Q: What is the target, and where does the binder sit?

A: It is an HTH asnC-type domain-containing protein. The binder, a nanobody, sits across a patch of helices and neighboring loops. All structures and binding outcomes here are predictions from a modeled interface, not measurements.

Q: Here is the target sequence: MRRHSFDLVDYQILRELQADARKPAAEIARKFNLNERTVRNRIERMVEAGAIRLTCIVDPAFFGYVITADIFLEVELEHEQAVITALLAMPEVSYLAFGQGTQDLSIEVRFKNNEQLREFLRSVLPSIPGVHVKGYALVPRILRNIDEWMPPVEEFAEE

And the starting nanobody, numbered sequentially along its chain: EVQLVESGGGLVQPGGSLRLSCAASGVTSSNSIMGWFRQAPGKGREFVATHMLEEGKARTNYADSVKGRFTISRDNAGNSVYLQMNSLRAEDTAVYYCLFFNLDPDGGLPGNRYWGQGTQVTVSS

A model of the two together, with the target as the first chain:
């Protein structure tokens, strides 16, 4: 974790931006009785430091992608990079993590229906040399994602 | 555009052999999977064999039902794939489809899988 010198003003700004990344600096400044230039400079500093990225989140369900599954993979050591390359080339893969322990890789996949998921498990994954499916779980709902996470307020200096 | 042309199908007796060929055109990637799937009437498409080419390294994968009987190979340019089918059985009867899957995210069409029109293999006792 990168060391930082952010304070409670930065915390307040972050909370506003986490709710709405396009919220105007003037509006944040009015809410907390701050100078608008100060708010803009604090946001710029956090972006330049790599503490935040201002971006958008696409809702898969809006586009009909209502089937989410987690798939747990075992990968033969000599094929590891080739398997990762193949999985990263697949737009249906929305998350890929290299694991430690009994699971070598885990992926999240997005589909419009169960037939697409079945085809992925039966046809797409077997076509990749060196990958073995250890299991999968349907994910009917994601209850919290990383975009909703904040560090505890104690990480910001009291002022 | 990627186009795939299969050939080599036909009618053969049990225990016989066939060699399938698939030629790809419009390919620009050196990293790809080519291979064969098959579909019997009233059944879903089934994996048969693949040949993966990545950074000059070749890797193959076979369905358990064809291991030891089928051999996949690929030409040096990587644009054609072949399936040598030996010791053919009635259950091998299907339309065989060629697959091309581009693995190059920088210069290709990531995630795109292309299929040929199929070639019929019939094993008749």

What holds them together?

A: From the nanobody's framework, F37, F47 and N61 cover target S123, P126, S127 and P129, while R45 forms a salt bridge with target E119. In CDR2, T50 hydrogen-bonds to the backbone of target S127, E54 meets target T85, and M52 and R59 lie against target A82 and P129. In CDR3, F101 and L103 cover target A86, A89 and M90, and R113 pairs with target E92.

Q: What happens with E54D and N102S?

A: Predicted affinity is about unchanged, so the starting design remains the baseline. Binder E54 touches and hydrogen-bonds to target T85, whereas the shorter aspartate rests against target A82, which binder R59 no longer touches. In CDR3, N102 only grazes target A89, and serine makes no lasting contact.

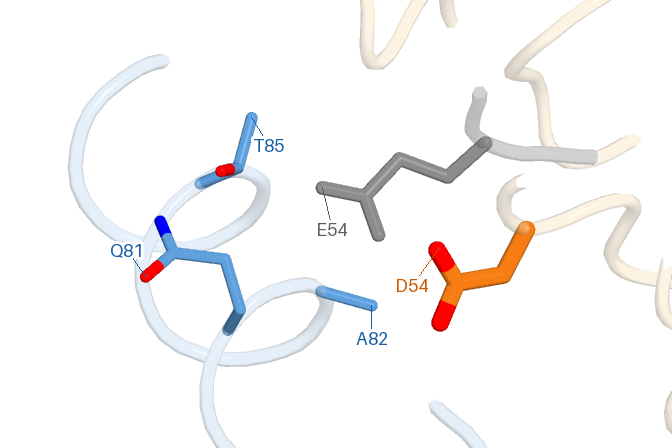
E54D is shown near target Q81, A82 and T85, with the old side chain gray, the new one orange and target residues blue. Throughout, dashed lines are the polar contacts of just the one model drawn; the text goes by what most predictions agree on, which may be fewer bonds.

Q: How about F101Y with P110N?

A: This variant scores far below the baseline and cannot be placed reliably on the target. Binder F101 lies on target A89 and M90, a nonpolar patch where an added hydroxyl may be costly to bury. Binder P110 has no stable contact, but replacing it could loosen CDR3, so either substitution may be responsible.

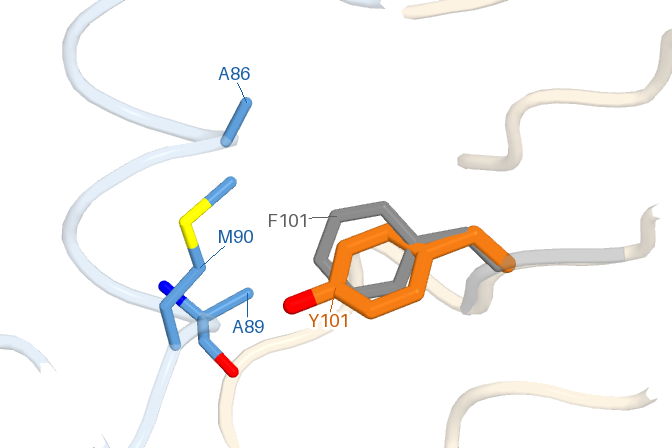
F101Y is overlaid on the earlier pose beside target A86, A89 and M90.

Q: And I33N with P110L?

A: Predicted affinity decreases sharply, and no dependable pose emerges. In the baseline, I33 of CDR1 just brushes target S127, and binder P110 has no steady partner. Such sparse contacts do not explain the loss, though altered loop shapes might.

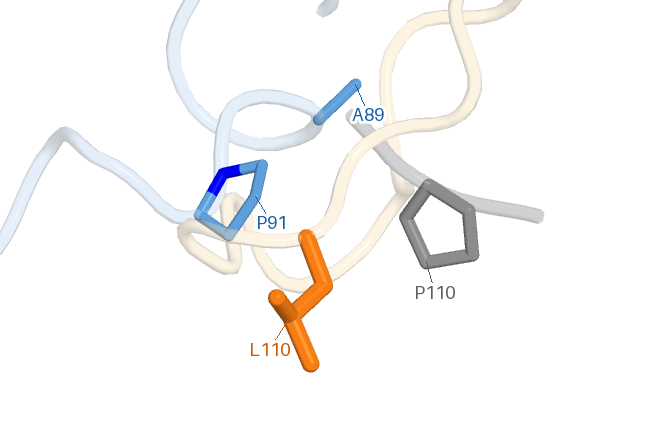
P110L is laid onto the earlier pose near target A89 and P91.

Q: What do L53I and L109I do?

A: Predicted affinity increases, and this variant becomes the baseline. Neither position, one in CDR2 and one in CDR3, steadily touches the target before or after. Elsewhere, binder F47 gains contact with target S123 and binder R59 gains a hydrogen bond to target H79, while binder R113 leaves target V124. Isoleucine branches closer to the backbone than leucine and may subtly reshape the loops, but neither substitution can be credited alone.

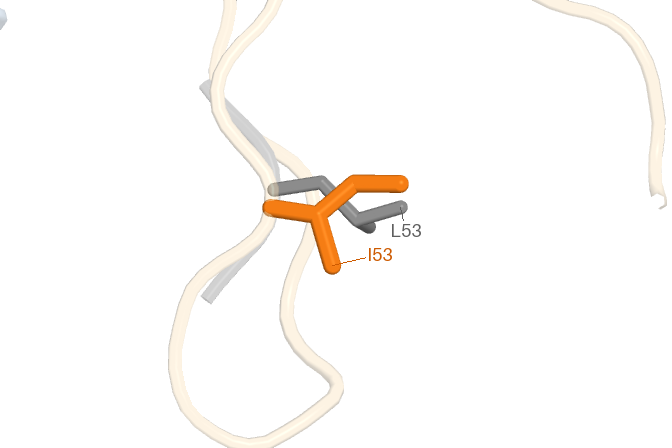
L53I is shown with no target residue close enough to draw.

Q: What about S29V?

A: It scores far below the new baseline. Neither serine nor valine at this CDR1 position keeps a target contact, yet binder F47 loses target S123 and binder F101 loses target A89. The effect seems indirect, perhaps a change in the loop that shifts how the nanobody sits.

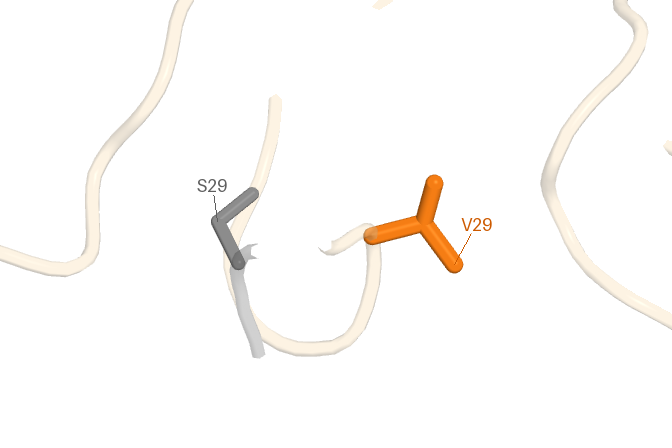
S29V is shown with the old binder laid onto the new pose and no target residue near enough to draw.

Q: How does E54M fare?

A: Predicted affinity decreases. In this baseline, binder E54 lies against target A82 and T85 and hydrogen-bonds to the latter. Methionine keeps both neighbors but drops the bond, and binder R59 loses touch with target A82. A long, flexible side chain may fit this spot too poorly to make up for those losses.

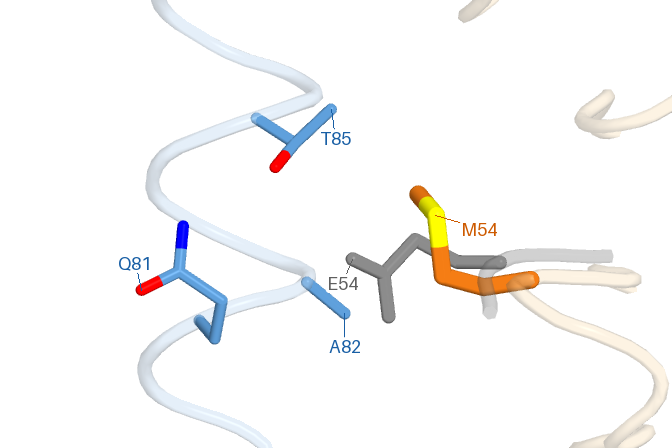
E54M appears beside target Q81, A82 and T85.

Q: What comes of M52L with R59V?

A: The variant falls far below the baseline, with no trustworthy placement. Both original binder residues rest on target A82 and P129, and R59 also touches and hydrogen-bonds to target H79. Valine has neither arginine's reach nor its polar tip, and branched leucine may fit less readily than methionine. Their separate effects are unknown.

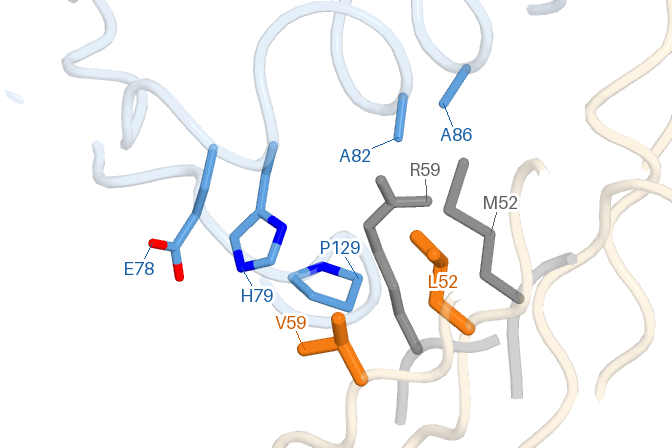
R59V and M52L are shown with target E78, H79, A82, A86 and P129.

Q: And R59K with G111Y?

A: This pair scores below the baseline, and the nanobody adopts a different pose. Lysine keeps the positive charge but trades arginine's contacts with target H79, A82 and P129 for a hydrogen bond to the backbone of target E78. Binder position 111 has no lasting contact as glycine or tyrosine. Charge alone may be insufficient at binder position 59, although the tyrosine could also cause the shift.

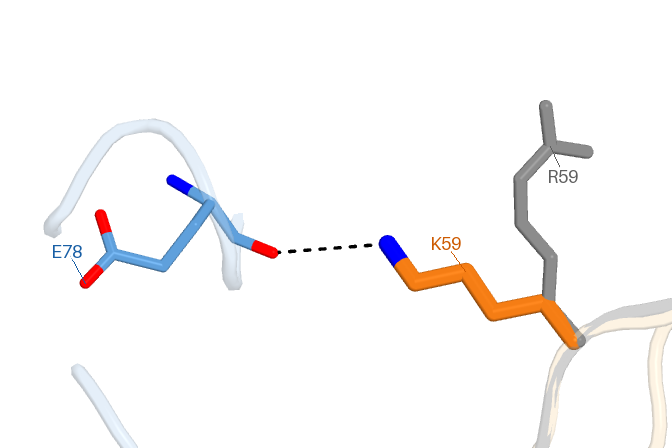
R59K is shown near target E78, with the old binder laid onto the new pose.

Q: What is the result of E54F with P110G?

A: There is a large decrease in predicted affinity, and the pose becomes uncertain. Phenylalanine brings a bulky ring to where binder E54 meets target A82 and T85. Binder P110 rests on target P91 in this baseline, and glycine removes its ring and frees the backbone. Crowding, extra flexibility or both could be at fault.

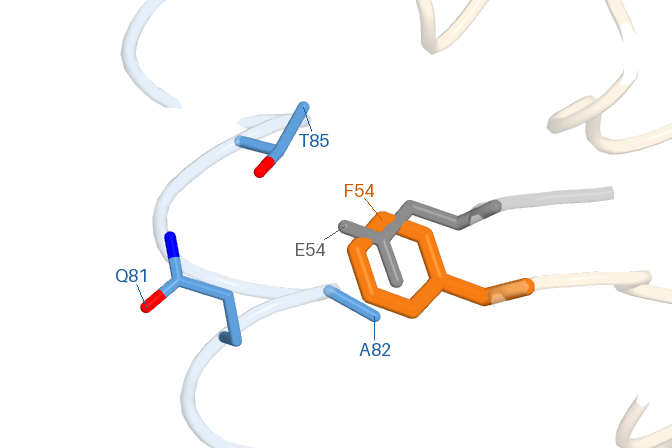
E54F is drawn with target Q81, A82 and T85.

Q: How do F101M and L103V compare?

A: Together they score far below the baseline, without a reliable pose. Binder F101 covers target A89 and M90, and binder L103 covers target A86. Both replacements are still hydrophobic, which suggests that shape and reach matter here: methionine lacks the flat ring, and valine is shorter than leucine.

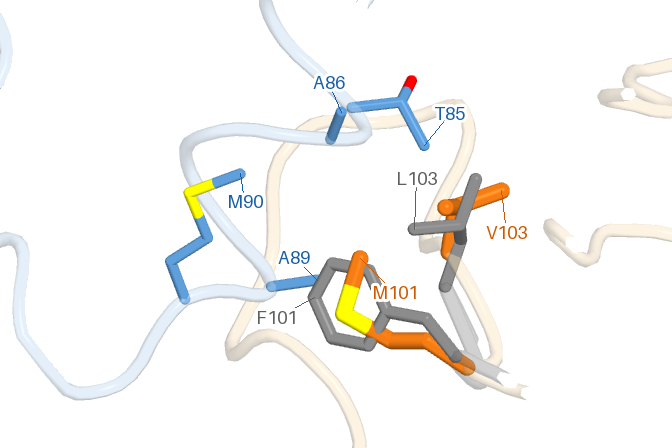
F101M and L103V are overlaid on the earlier pose by target T85, A86, A89 and M90.

Q: What does E54V do?

A: It scores above the baseline and is carried forward with the two isoleucines. Valine gives up the hydrogen bond to target T85 but stays against target A82 and T85, and binder L103 now reaches target A89 too. A compact nonpolar side chain plausibly suits the methyl groups of alanine and threonine. Since methionine touches the same residues and scores below glutamate, shape seems to count for more than hydrophobicity alone.

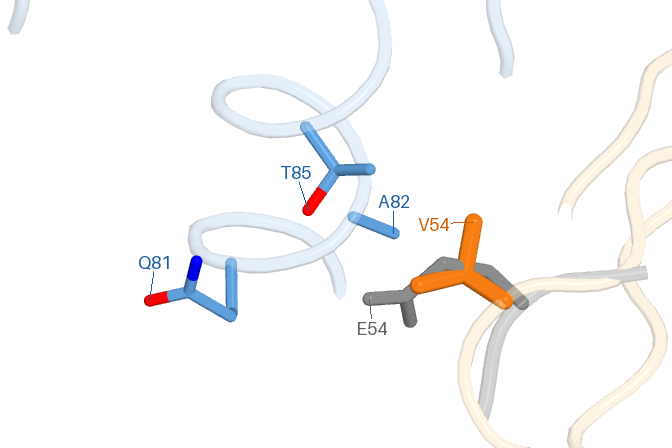
E54V is shown next to target Q81, A82 and T85.

Q: And P105V?

A: Predicted affinity holds about level, so the baseline keeps its proline. Binder P105 in CDR3 has no steady contact, while valine leans on target A89. An added contact need not bring a net gain, and here it may be offset by losing proline's rigidity.

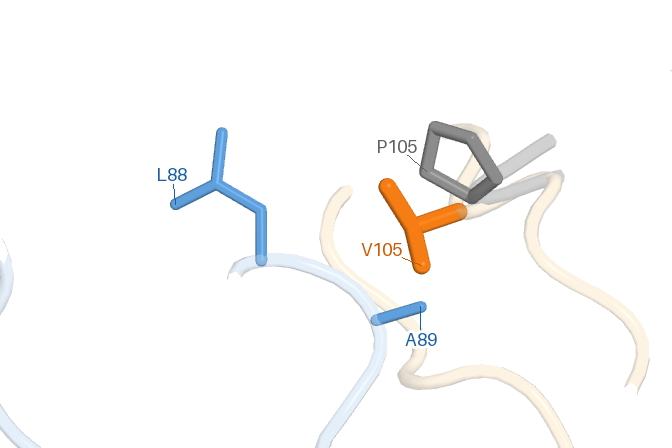
P105V appears alongside target L88 and A89.

Q: What happens with G111D?

A: Predicted affinity decreases steeply. Binder G111 skims target A89 and P91, whereas aspartate holds no contact. The hydrogen bond from binder R59 to target H79 disappears, as does the contact between binder L103 and target A89. Glycine may allow a bend in CDR3 that aspartate resists, or the new negative charge may be unwelcome near target E92.

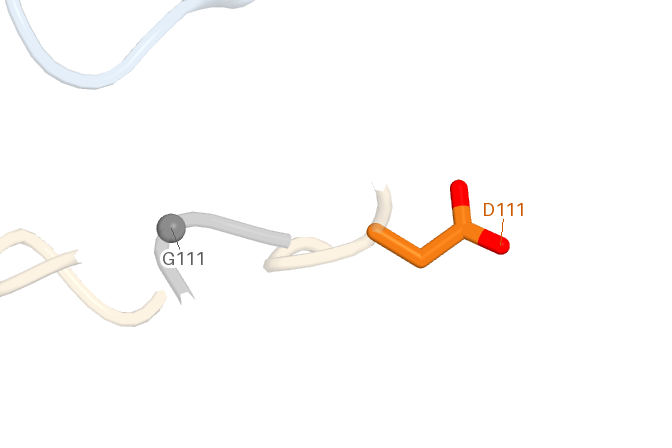
G111D is shown with the old binder laid onto the new pose and no target residue within drawing range.

Q: What about V54W with L103Y?

A: The variant scores far below the baseline and has no convincing pose. Binder V54 sits against target A82 and T85, and binder L103 against target A86 and A89. These small helical residues probably let the nanobody approach closely, leaving too little room for one or both aromatic rings.

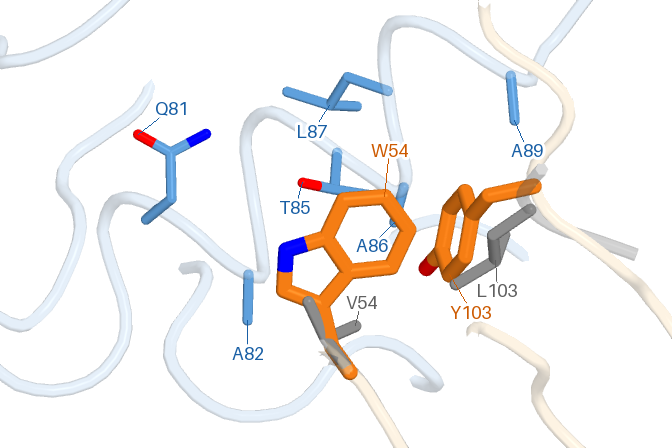
L103Y and V54W are laid onto the earlier pose near target Q81, A82, T85, A86, L87 and A89.

Q: How does G111F with R113W turn out?

A: Predicted affinity decreases greatly, and the binding arrangement is unresolved. Tryptophan cannot form the salt bridge that binder R113 makes with target E92. Phenylalanine adds bulk where binder G111 only grazes target A89 and P91. Either could disrupt this side of the interface.

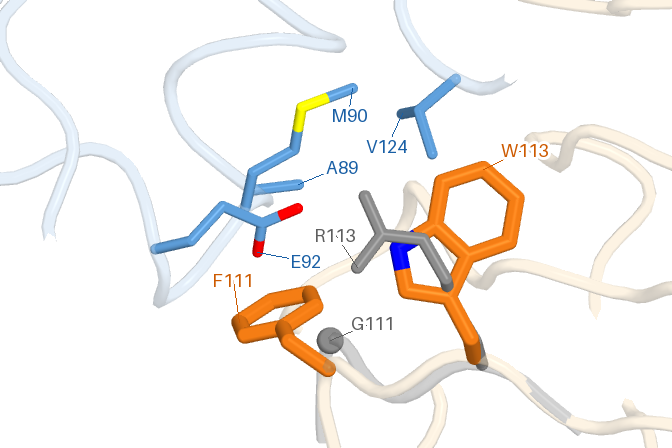
R113W and G111F are overlaid on the earlier pose with target A89, M90, E92 and V124.

Q: And R59Q with N102D?

A: It scores about even with the baseline, and neither substitution is kept. Like binder R59, glutamine hydrogen-bonds to target H79 and lies against target H79 and P129, though it misses target A82. Binder position 102 brushes target A89 in both forms. This suggests that position 59 can do without a positive charge if its main contacts survive.

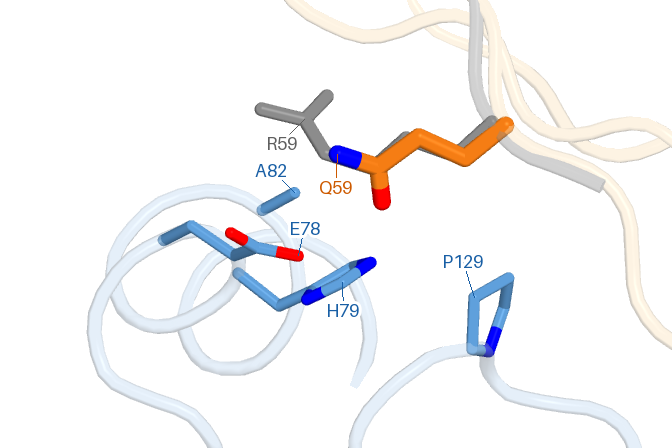
R59Q is shown among target E78, H79, A82 and P129.

Q: What do I33V and F101N do?

A: They put the variant far below the baseline, with no dependable placement. Binder I33 has no steady contact in the baseline, while F101N swaps the ring covering target A89 and M90 for a small polar amide. Losing that cover is the likelier cause, though I33V may contribute.

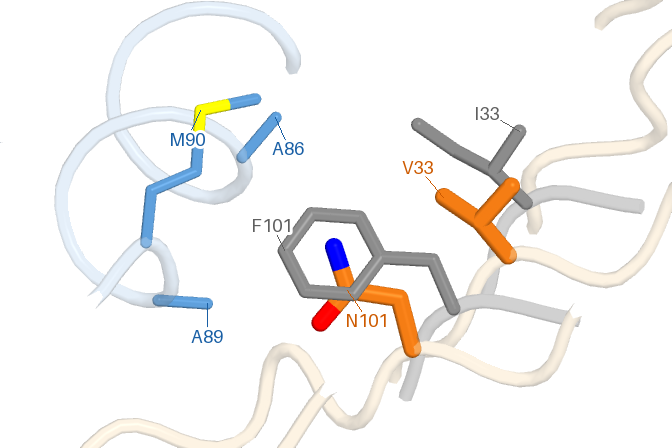
F101N and I33V are drawn with target A86, A89 and M90.

Q: Which design comes out best overall?

A: The one carrying L53I, E54V and L109I. It scores far above the start, and its predicted interface is moderately confident.

Its sequence is: EVQLVESGGGLVQPGGSLRLSCAASGVTSSNSIMGWFRQAPGKGREFVATHMIVEGKARTNYADSVKGRFTISRDNAGNSVYLQMNSLRAEDTAVYYCLFFNLDPDGGIPGNRYWGQGTQVTVSS

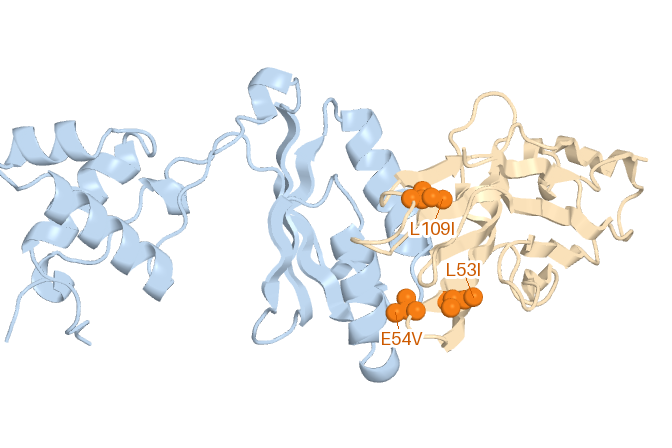
The whole final complex shows the target in pale blue, the binder in pale orange and the side chains that differ from the start as orange spheres.

Q: So what does this target want from a binder?

A: The predictions favor closely fitted nonpolar side chains along target A82, T85, A86, A89 and M90. On the binder, that means a compact valine at 54, with M52, F101 and L103 retained, although those three are only ever changed alongside other positions. They also favor a long hydrogen-bonding residue at binder 59, arginine or perhaps glutamine, facing target H79.

The best design keeps salt bridges from binder R45 and R113 to target E119 and E92, and sets binder F37, F47, T50 and N61 against the target stretch from S123 to P129. Of these binder residues only R113 is varied, so the case for the rest comes from modeled contacts alone.

The predictions favor keeping the binder's isoleucine pair at 53 and 109, along with S29, G111 and probably P110, despite their sparse contacts. They argue against methionine at 54 and aspartate at 111 and, less certainly because the substitutions come in pairs, against large rings at 54, 103 or 111, polar groups at 101, and removing the charge at 113.